A helix that mixes greasy side chains with long, charged ones poses an awkward chemical problem. A binder has to cover the leucines without stranding the arginines and lysines beside them away from water. That was the surface offered to an antibody Fv by Gp6, a protein from Bacillaceae. All structures here were predicted, and the binding outcomes were computed from them rather than measured.

Target sequence: MEELLTELKSRLRITWDDENKELERIIKRGKSYFLKLTGKAFSFSLDEWETELLLERCRYVYNNAADEFELNFRDELQRLILTVALEKRKENGEQTDTGLAE

Starting Fv: VH: QVQLVESGGGVVQPGGSLRLSCAASGFTFSRAIMHWVRQVPGKGLEWVAIIFSSGGTTYYADSVQGRFTISRDNSKKTLFLRMNSLRAEDTAVYYCAKFATLPLGMDYWGQGTLVTVSS VL: DIQMTQSPSTLSASVGDRVTITCRASQGINNLLAWYQQKPGKAPKLLIYKASSLQSGVPSRFSGSGSGTEFTLTITSLQPEDFATYYCQQLYAGLTFGQGTKVEIK

Computed backbone of the complex, before any changes:
């Protein structure tokens, strides 16, 4: 949370702390959104591709543009959903390979 | 109007090979994730393979892994399935399908092409 | 693999009937479930996505419900064009279809 809050504030150019609780709420709701969307609880480490989607959703929500996020990121969301589903199948059904994606 | 038209089905002996094609129109093919799904006549649906929009990421059902290859040519708006080492249990109607983003599901399907593997 | 079990396998009904089809997952799949309709000789048609959301162009007599492991497709007033086979599909871990439920005229 602390790393995500710091990164979100940097992207929004927010240097004040008065909005920290609201920004944390936006991040928490964003994590819930991706859990519902994919069925996976991501760690959202700053070096992960899905973290970029989380932070972009947070930026859209902060700017009162939440309705546009899914439209603008349709392709990325589609890829995330299917990647999670197909990698879960691999983990559930695979006995050996930890990096089967070629 | 979204259209998907499969071709290349036919009769082949066990151990043989076929290549299926799916011609796409009416949508931005290069941005779509595409699937092959098959159905044994009178039976249910079985997912076969998926290819992501760039063509670099593919996944296969266990029943076809190592024998089938999904590919795409985005400039020609065409999806392919190369089937090697065919078996009697591969006999089915093969559909190409487009994955929908939001709705989550396969929103457009072709008419199907029949592959019969018999001696 | 996640097993998707539909019940009943076959259902006889009359025009105007309320029809309910059940799909059960072998493990939780959240709401990542789609429903398809297939008529003989035709490709499947998407009806419902995310368990309960109606695809554009699908009549409002179709509805979906459920989450986790148990899902239903309901047709509130069966029409002649609704005699078909219905499939559920999970998109949580893999892309597995149920075995299908055939809705026949009584």
């Amino acid at each position: 949370m602390e790393e995500l809050l710091t990164e979100l504030k940097s992207r929004l150019r927010i240097t004040w702390d008065d909005e920290n609780k609201e920004l944390e709420r936006i991040i928490k709701r964003g994590k819930s959104y991706f859990l519902k969307l994919t069925g996976k609880a991501f760690s959202f480490s700053l070096d992960e591709w899905e973290t970029e989607l989380l932070l972009e959703r947070c930026r859209y929500v902060y700017n009162n543009a939440a309705d546009e996020f899914e439209l603008n990121f349709r392709d990325e969301l589609q890829r995330l959903i299917l990647t999670v589903a197909l990698e879960k199948r691999k983990e559930n059904g695979e006995q050996t390979d930890t990096g089967l994606a070629e | 109007q979204v259209q998907l038209v499969e071709s290349g089905g036919g009769v082949v002996q066990p151990g043989g090979s076929l290549r299926l094609s799916c011609a796409a129109s009416g949508f931005t093919f290069s941005r779509a994730i595409m699937h092959w799904v098959r159905q044994v006549p009178g039976k249910g649906l079985e997912w076969v393979a998926i290819i992501f929009s760039s063509g670099g990421t593919t996944y296969y059902a266990d029943s076809v892994q190592g024998r089938f290859t999904i590919s795409r040519d985005n400039s020609k708006k065409t999806l392919f399935l190369r089937m090697n080492s065919l078996r009697a249990e591969d006999t089915a109607v093969y559909y190409c399908a487009k994955f929908a983003t939001l709705p989550l599901g396969m929103d457009y399907w072709g008419q199907g092409t029949l592959v019969t593997v018999s001696s | 693999d996640i097993q998707m079990t539909q019940s009943p396998s076959t259902l006889s009904a009359s025009v105007g009937d309320r029809v309910t089809i059940t799909c059960r997952a072998s493990q939780g799949i959240n709401n990542l479930l789609a429903w398809y309709q297939q008529k003989p000789g035709k490709a499947p048609k998407l009806l419902i996505y995310k368990a309960s959301s109606l695809q554009s162009g699908v009549p409002s007599r179709f509805s979906g419900s459920g989450s986790g492991t148990e899902f239903t497709l309901t047709i509130t007033s069966l029409q002649p064009e609704d005699f078909a086979t219905y499939y559920c599909q999970q998109l949580y871990a893999g892309l597995t279809f149920g075995q299908g439920t055939k809705v026949e005229i009584k």

H: and L: mark the antibody's heavy and light chains, and residues without a prefix belong to the target. Numbering runs sequentially along each chain.

Round 1 combined H:I33F, H:F52M and L:L32I. H:Ile33 had rested on Gln78 and Leu82, H:Phe52 on Arg79, Leu82 and Leu86, and L:Leu32 on Thr38. The binding prediction was a large loss against the starting design. No reliable pose emerged, so there were no new contacts to explain it, and the start was kept.

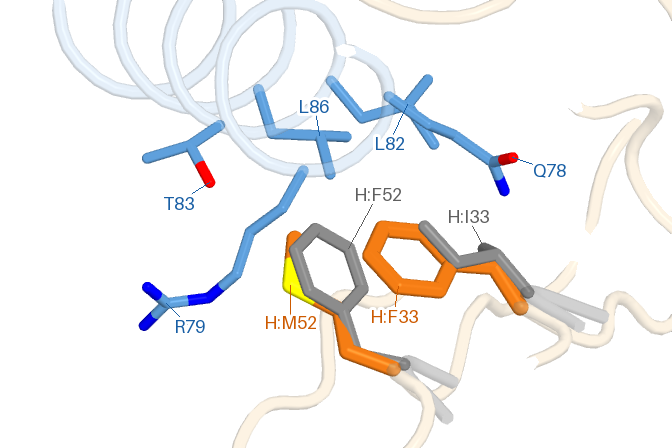
H:F52M and H:I33F near Gln78, Arg79, Leu82 and Leu86, with old side chains gray, new ones orange and target residues blue. In every panel, a dashed line is a polar contact in that particular model; some don't hold up in repeat predictions, and the text doesn't count them.

Round 2 tried L:Y92R alone, replacing a CDR-L3 tyrosine that lay against Gly39 and Lys88. The binder ended up with worse predicted binding, and the mutation was dropped. The arginine hydrogen-bonded to the Gly39 backbone but brought its positive charge close to Lys88. Repulsion, along with the loss of the ring's packing, probably outweighed that bond.

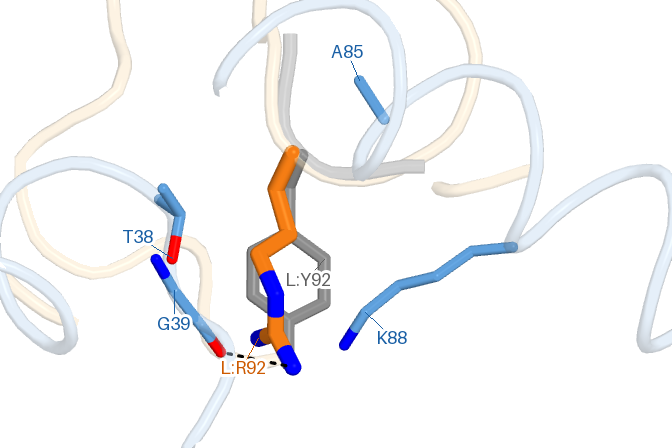
L:Y92R beside Thr38, Gly39, Ala85 and Lys88.

Round 3 made H:I33L, H:I50Y and H:F52L. All three original residues touched Leu82, and the CDR-H2 pair, H:Ile50 and H:Phe52, also covered Leu86. The set was expected to weaken binding greatly and was discarded. The complex could not be modelled with confidence, though the result hinted that this patch needed particular shapes as well as hydrophobicity.

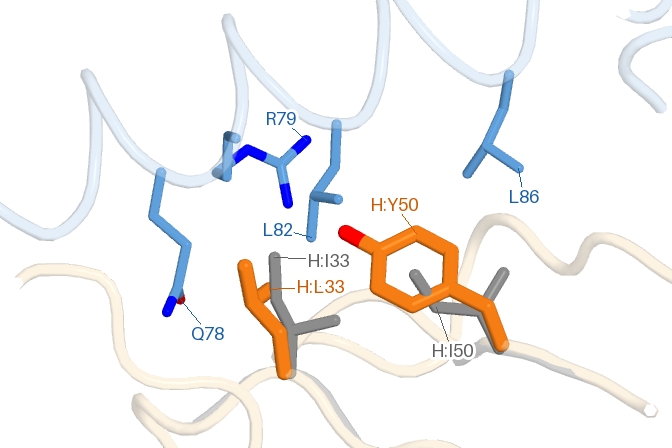
H:I33L and H:I50Y overlaid on the earlier pose, near Gln78, Leu82 and Leu86.

Round 4 paired H:I50M and H:F52Y with H:F99L, which altered a CDR-H3 ring lying on Gln78 and Leu82. This sequence was predicted to bind much more loosely than the start, which stayed in place. Again there was no trustworthy pose, and no single mutation could be blamed.

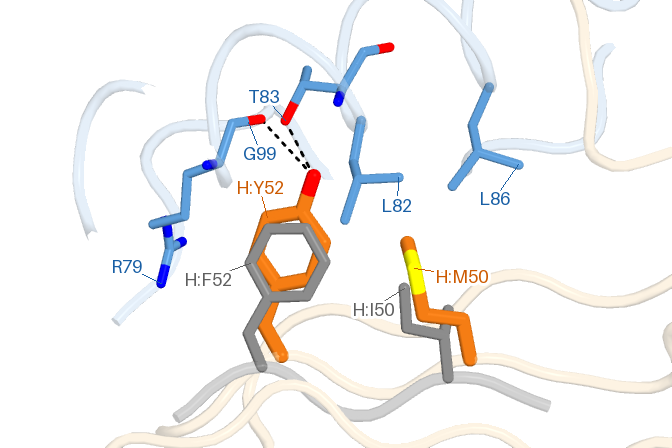
H:F52Y and H:I50M near Arg79, Leu82, Thr83 and Leu86.

Round 5 tested H:L102G, removing a CDR-H3 side chain that had leaned on Glu70. Predicted recognition of the target improved, making this the best design so far. The glycine only grazed Gln78, and H:Ile50 slipped off Leu82, so the contacts did not explain the gain. Perhaps leucine was a poor neighbor for a carboxylate, or glycine let the loop settle more comfortably.

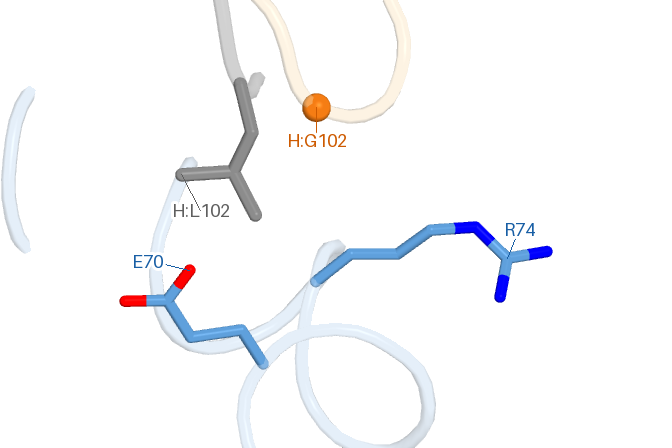
H:L102G with Glu70 and Arg74.

Round 6 added H:F52M, L:Y92I and L:A93K to that design. H:Phe52 had spanned Arg79, Leu82 and Leu86, while L:Tyr92 and L:Ala93 both met Lys88. The computed verdict was a large loss, and none was kept. Methionine held on to Arg79 alone, the new light-chain residues barely reached the target, and the H:Tyr60 backbone lost its hydrogen bond to Arg89. H:Ile50 and L:Leu95 picked up Leu82, apparently too little to make up for the missing rings.

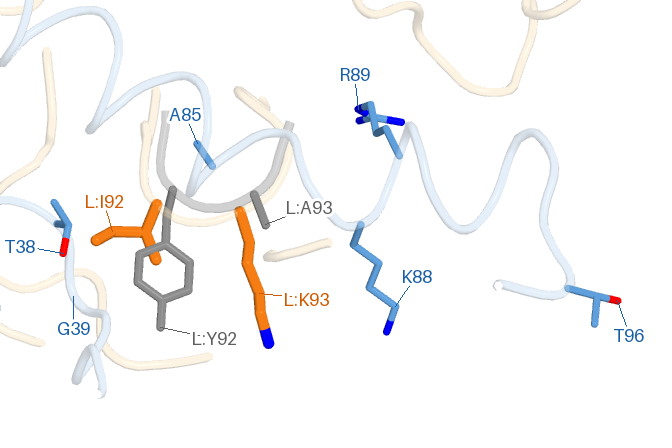
L:Y92I and L:A93K near Gly39, Ala85, Lys88 and Arg89.

Round 7 brought in H:Y59G, H:F99Y and L:N30H. H:Tyr59 had packed against Leu86, Glu87 and Lys90 and hydrogen-bonded to Glu87. H:Phe99 sat on Gln78 and Leu82, and L:Asn30 skimmed Leu35, Lys36 and Gly39. Predicted binding came out far worse, so the round 5 design stood. Stripping away the tyrosine was a plausible cause, but without a credible pose that remained a guess.

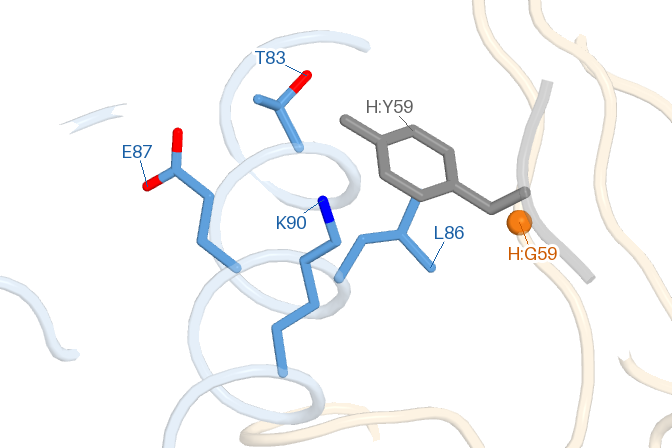
H:Y59G beside Leu86, Glu87 and Lys90.

Round 8 rewrote CDR-H3 with H:F99N, H:P103N and H:L104I. The phenylalanine had covered Gln78 and Leu82, the proline had brushed Gln78, and the leucine had rested on Ile81. The trio was expected to improve binding, and all three were carried forward. H:Asn99 made only light contact, H:Ile104 kept hold of Ile81, and H:Asn103 formed a backbone hydrogen bond to Gln78. Unlike proline, asparagine has a backbone NH to offer, and a more polar loop may have suited the glutamine, though the credit belonged to the group.

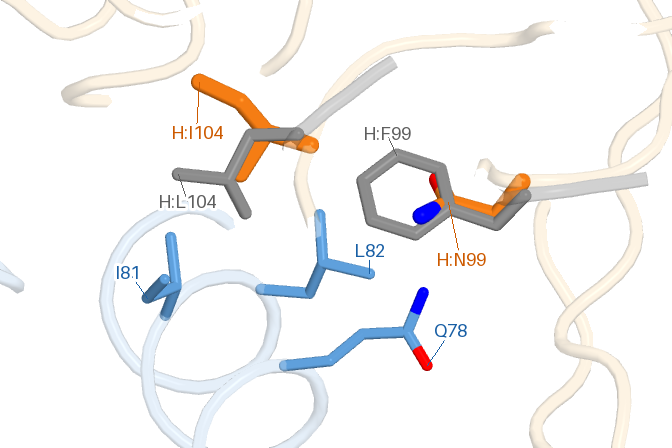
H:F99N and H:L104I against Gln78, Ile81 and Leu82.

Round 9 introduced H:R31H, H:Y59N and L:Y92Q. H:Arg31 had formed a salt bridge with Asp75, close to the like charge of Arg74, while H:Tyr59 lay on Leu86, Glu87 and Lys90, and L:Tyr92 on Gly39 and Lys88. The sequence was modelled as binding far more loosely and was set aside. The histidine found no stable partner. H:Asn59 still touched Leu86 and hydrogen-bonded to Arg89, and L:Gln92 bonded to the Thr38 backbone, but H:Trp47 and L:Leu95 both left Leu86. New polar contacts seemed a poor trade for that packing.

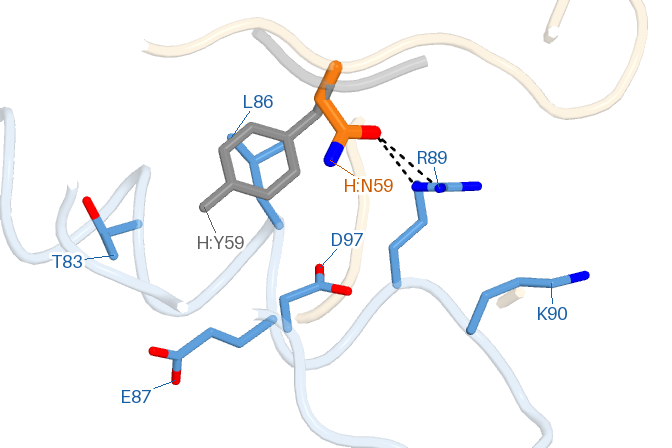
H:Y59N near Leu86, Glu87, Arg89 and Lys90.

Round 10 tried H:F52W, H:G102I and H:N103G. The phenylalanine had covered Arg79, Leu82 and Leu86, the glycine had hovered near Arg74, Asp75 and Gln78, and the asparagine had bonded to Gln78. Predicted recognition was poorer than in the round 8 design, which remained the best so far. Tryptophan preserved the old contacts and added Thr83, and isoleucine reached Arg74, but H:Gly103 had no lasting contact. The extra packing may not have repaid the lost hydrogen bond.

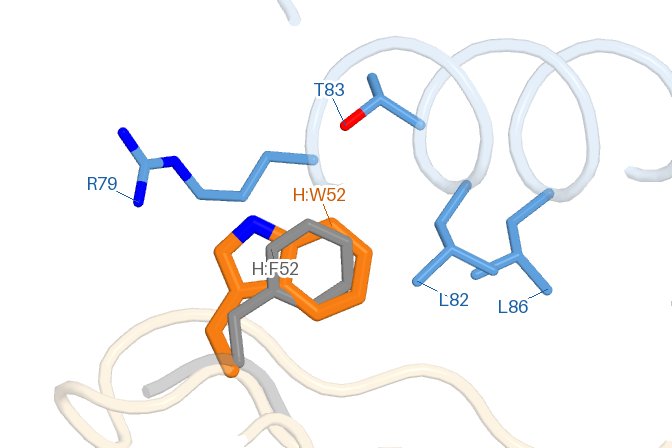
H:F52W over Arg79, Leu82, Thr83 and Leu86.

Round 11 combined H:G102M, L:Y92F and L:L95P. H:Gly102 had scarcely met the target, L:Tyr92 had packed on Gly39 and Lys88 and bonded to the Gly39 backbone, and L:Leu95 had touched Leu86. The prediction was a large loss, and the set was dropped. With no dependable pose, added bulk, a missing hydroxyl and a proline-constrained loop all remained suspects.

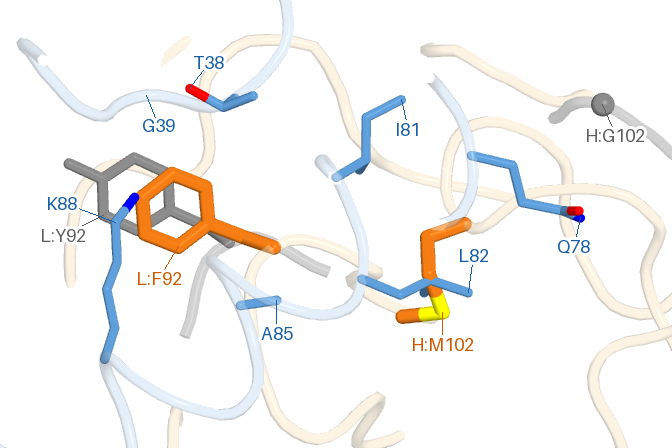
L:Y92F and H:G102M overlaid on the earlier pose, near Gly39, Gln78, Ile81 and Lys88.

Round 12 made only L:L91I, at a residue just within reach of Leu82 and Ala85. The binder was predicted to bind about as well as before, and leucine stayed. Isoleucine made the same glancing contacts, probably too loose for its different branching to matter.

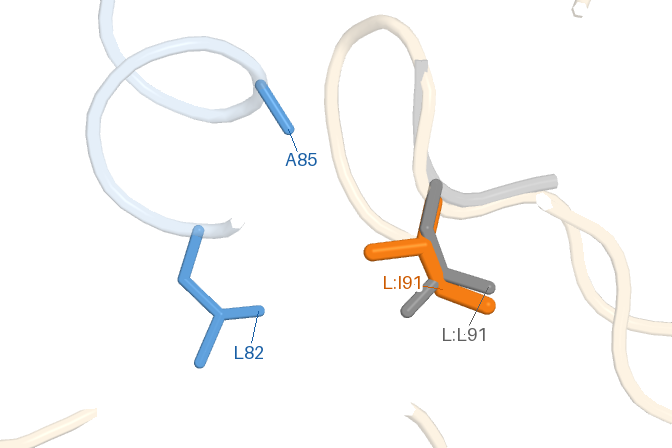
L:L91I beside Leu82 and Ala85.

Round 13 tested H:N103G, L:N30V and L:L95S. The original residues had, respectively, bonded to Gln78, skimmed the stretch around Lys36 and packed on Leu86. These mutations were expected to weaken binding and were not kept. Glycine and valine barely met the target, serine lost Leu86, and H:Ile104 came off Ile81. Thinner hydrophobic cover and the missing Gln78 bond were likely causes.

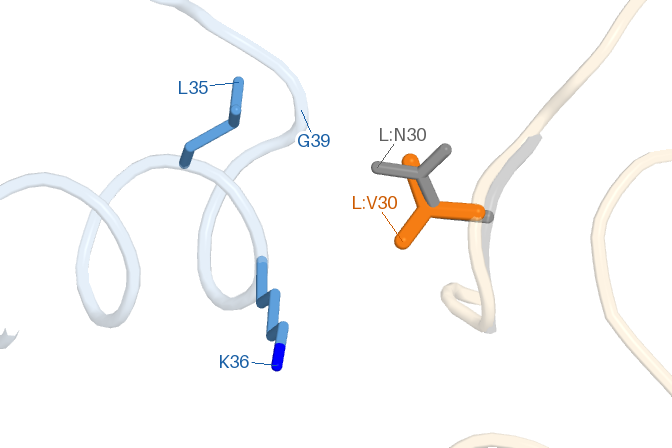
L:N30V near Leu35, Lys36 and Gly39.

Round 14 made H:R31K, H:G55D and L:L95F. H:Arg31 had paired with Asp75 near Arg74, H:Gly55 had no regular partner, and L:Leu95 lay on Leu86. This sequence was predicted to bind more tightly and became the best design so far. H:Asp55 formed a salt bridge with Arg79, which also gained a hydrogen bond from H:Ser54, and L:Phe95 covered both Leu82 and Leu86. Together these plausibly outweighed the lysine's lack of a steady contact and the departure of H:Tyr59 from Glu87.

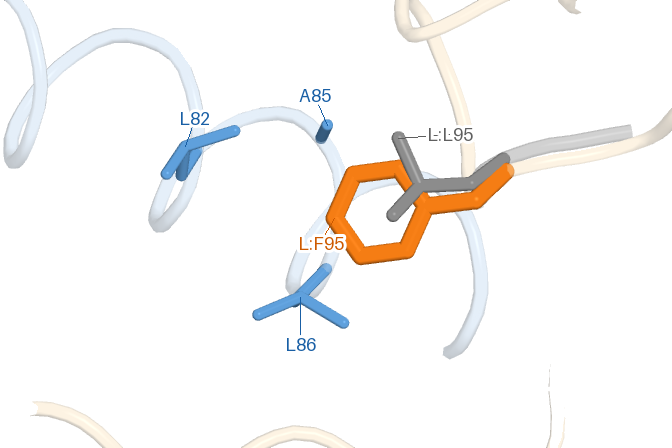
L:L95F against Leu82, Ala85 and Leu86.

Round 15 tried H:F52E, H:N99S and L:K50V. H:Phe52 still spanned Arg79, Leu82 and Leu86, whereas H:Asn99 only brushed Gln78 and Leu82, and L:Lys50 grazed Ile81. Predicted recognition was far poorer, and the mutations were rejected. No convincing pose formed, but placing a carboxylate against leucines would probably be costly even with Arg79 nearby.

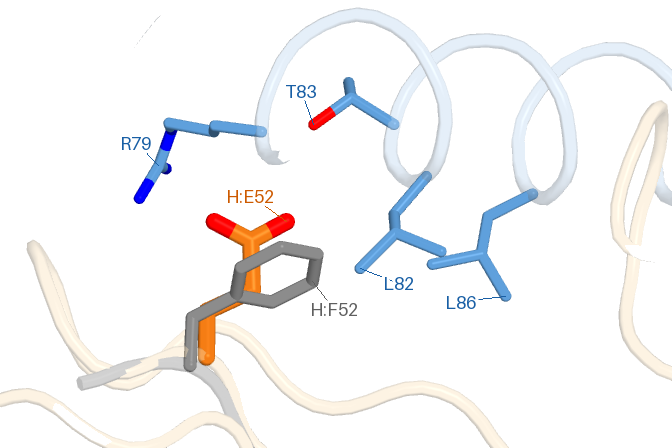
H:F52E overlaid on the earlier pose, near Arg79, Leu82 and Leu86.

The best design overall came from round 14. It carried H:R31K, H:G55D, H:F99N, H:L102G, H:P103N, H:L104I and L:L95F, had a confidently modelled interface, and was predicted to bind far better than the start.

Final Fv: VH: QVQLVESGGGVVQPGGSLRLSCAASGFTFSKAIMHWVRQVPGKGLEWVAIIFSSDGTTYYADSVQGRFTISRDNSKKTLFLRMNSLRAEDTAVYYCAKNATGNIGMDYWGQGTLVTVSS VL: DIQMTQSPSTLSASVGDRVTITCRASQGINNLLAWYQQKPGKAPKLLIYKASSLQSGVPSRFSGSGSGTEFTLTITSLQPEDFATYYCQQLYAGFTFGQGTKVEIK

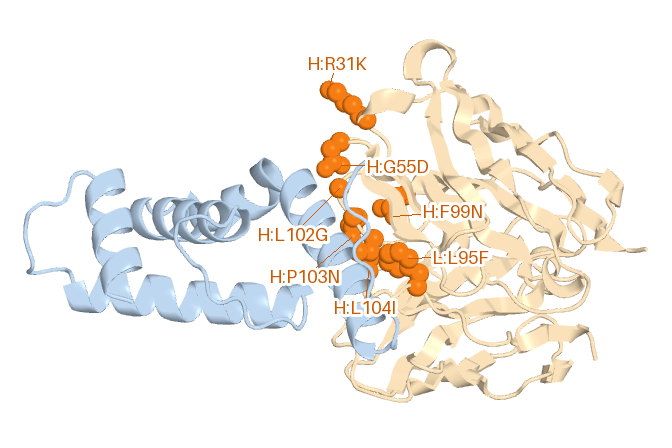
The final complex, with the target pale blue, the binder pale orange and side chains that differ from the start as orange spheres.

The predictions favored a hydrophobic center over Leu82 and Leu86, built from H:Phe52, L:Phe95, H:Ile33, H:Ile50, H:Trp47 and H:Tyr59, with H:Ile104 and L:Leu32 on Ile81. Around it they favored matched polar partners: H:Asp55 and H:Ser54 for Arg79, H:Asp62 for Arg89, and CDR-H3 backbone hydrogen bonds for Gln78. Glycine was preferred at H:102, and tyrosine at L:92, where it could both pack against Lys88 and hydrogen-bond to it.

They argued against a positive charge beside Lys88, a bulky residue at H:102, and small or polar replacements at H:59 and L:95. Every variant that replaced H:Phe52 also fared worse. Most of these lessons came from grouped mutations, so the firmest were the two tested alone: glycine over leucine at H:102, and tyrosine over arginine at L:92.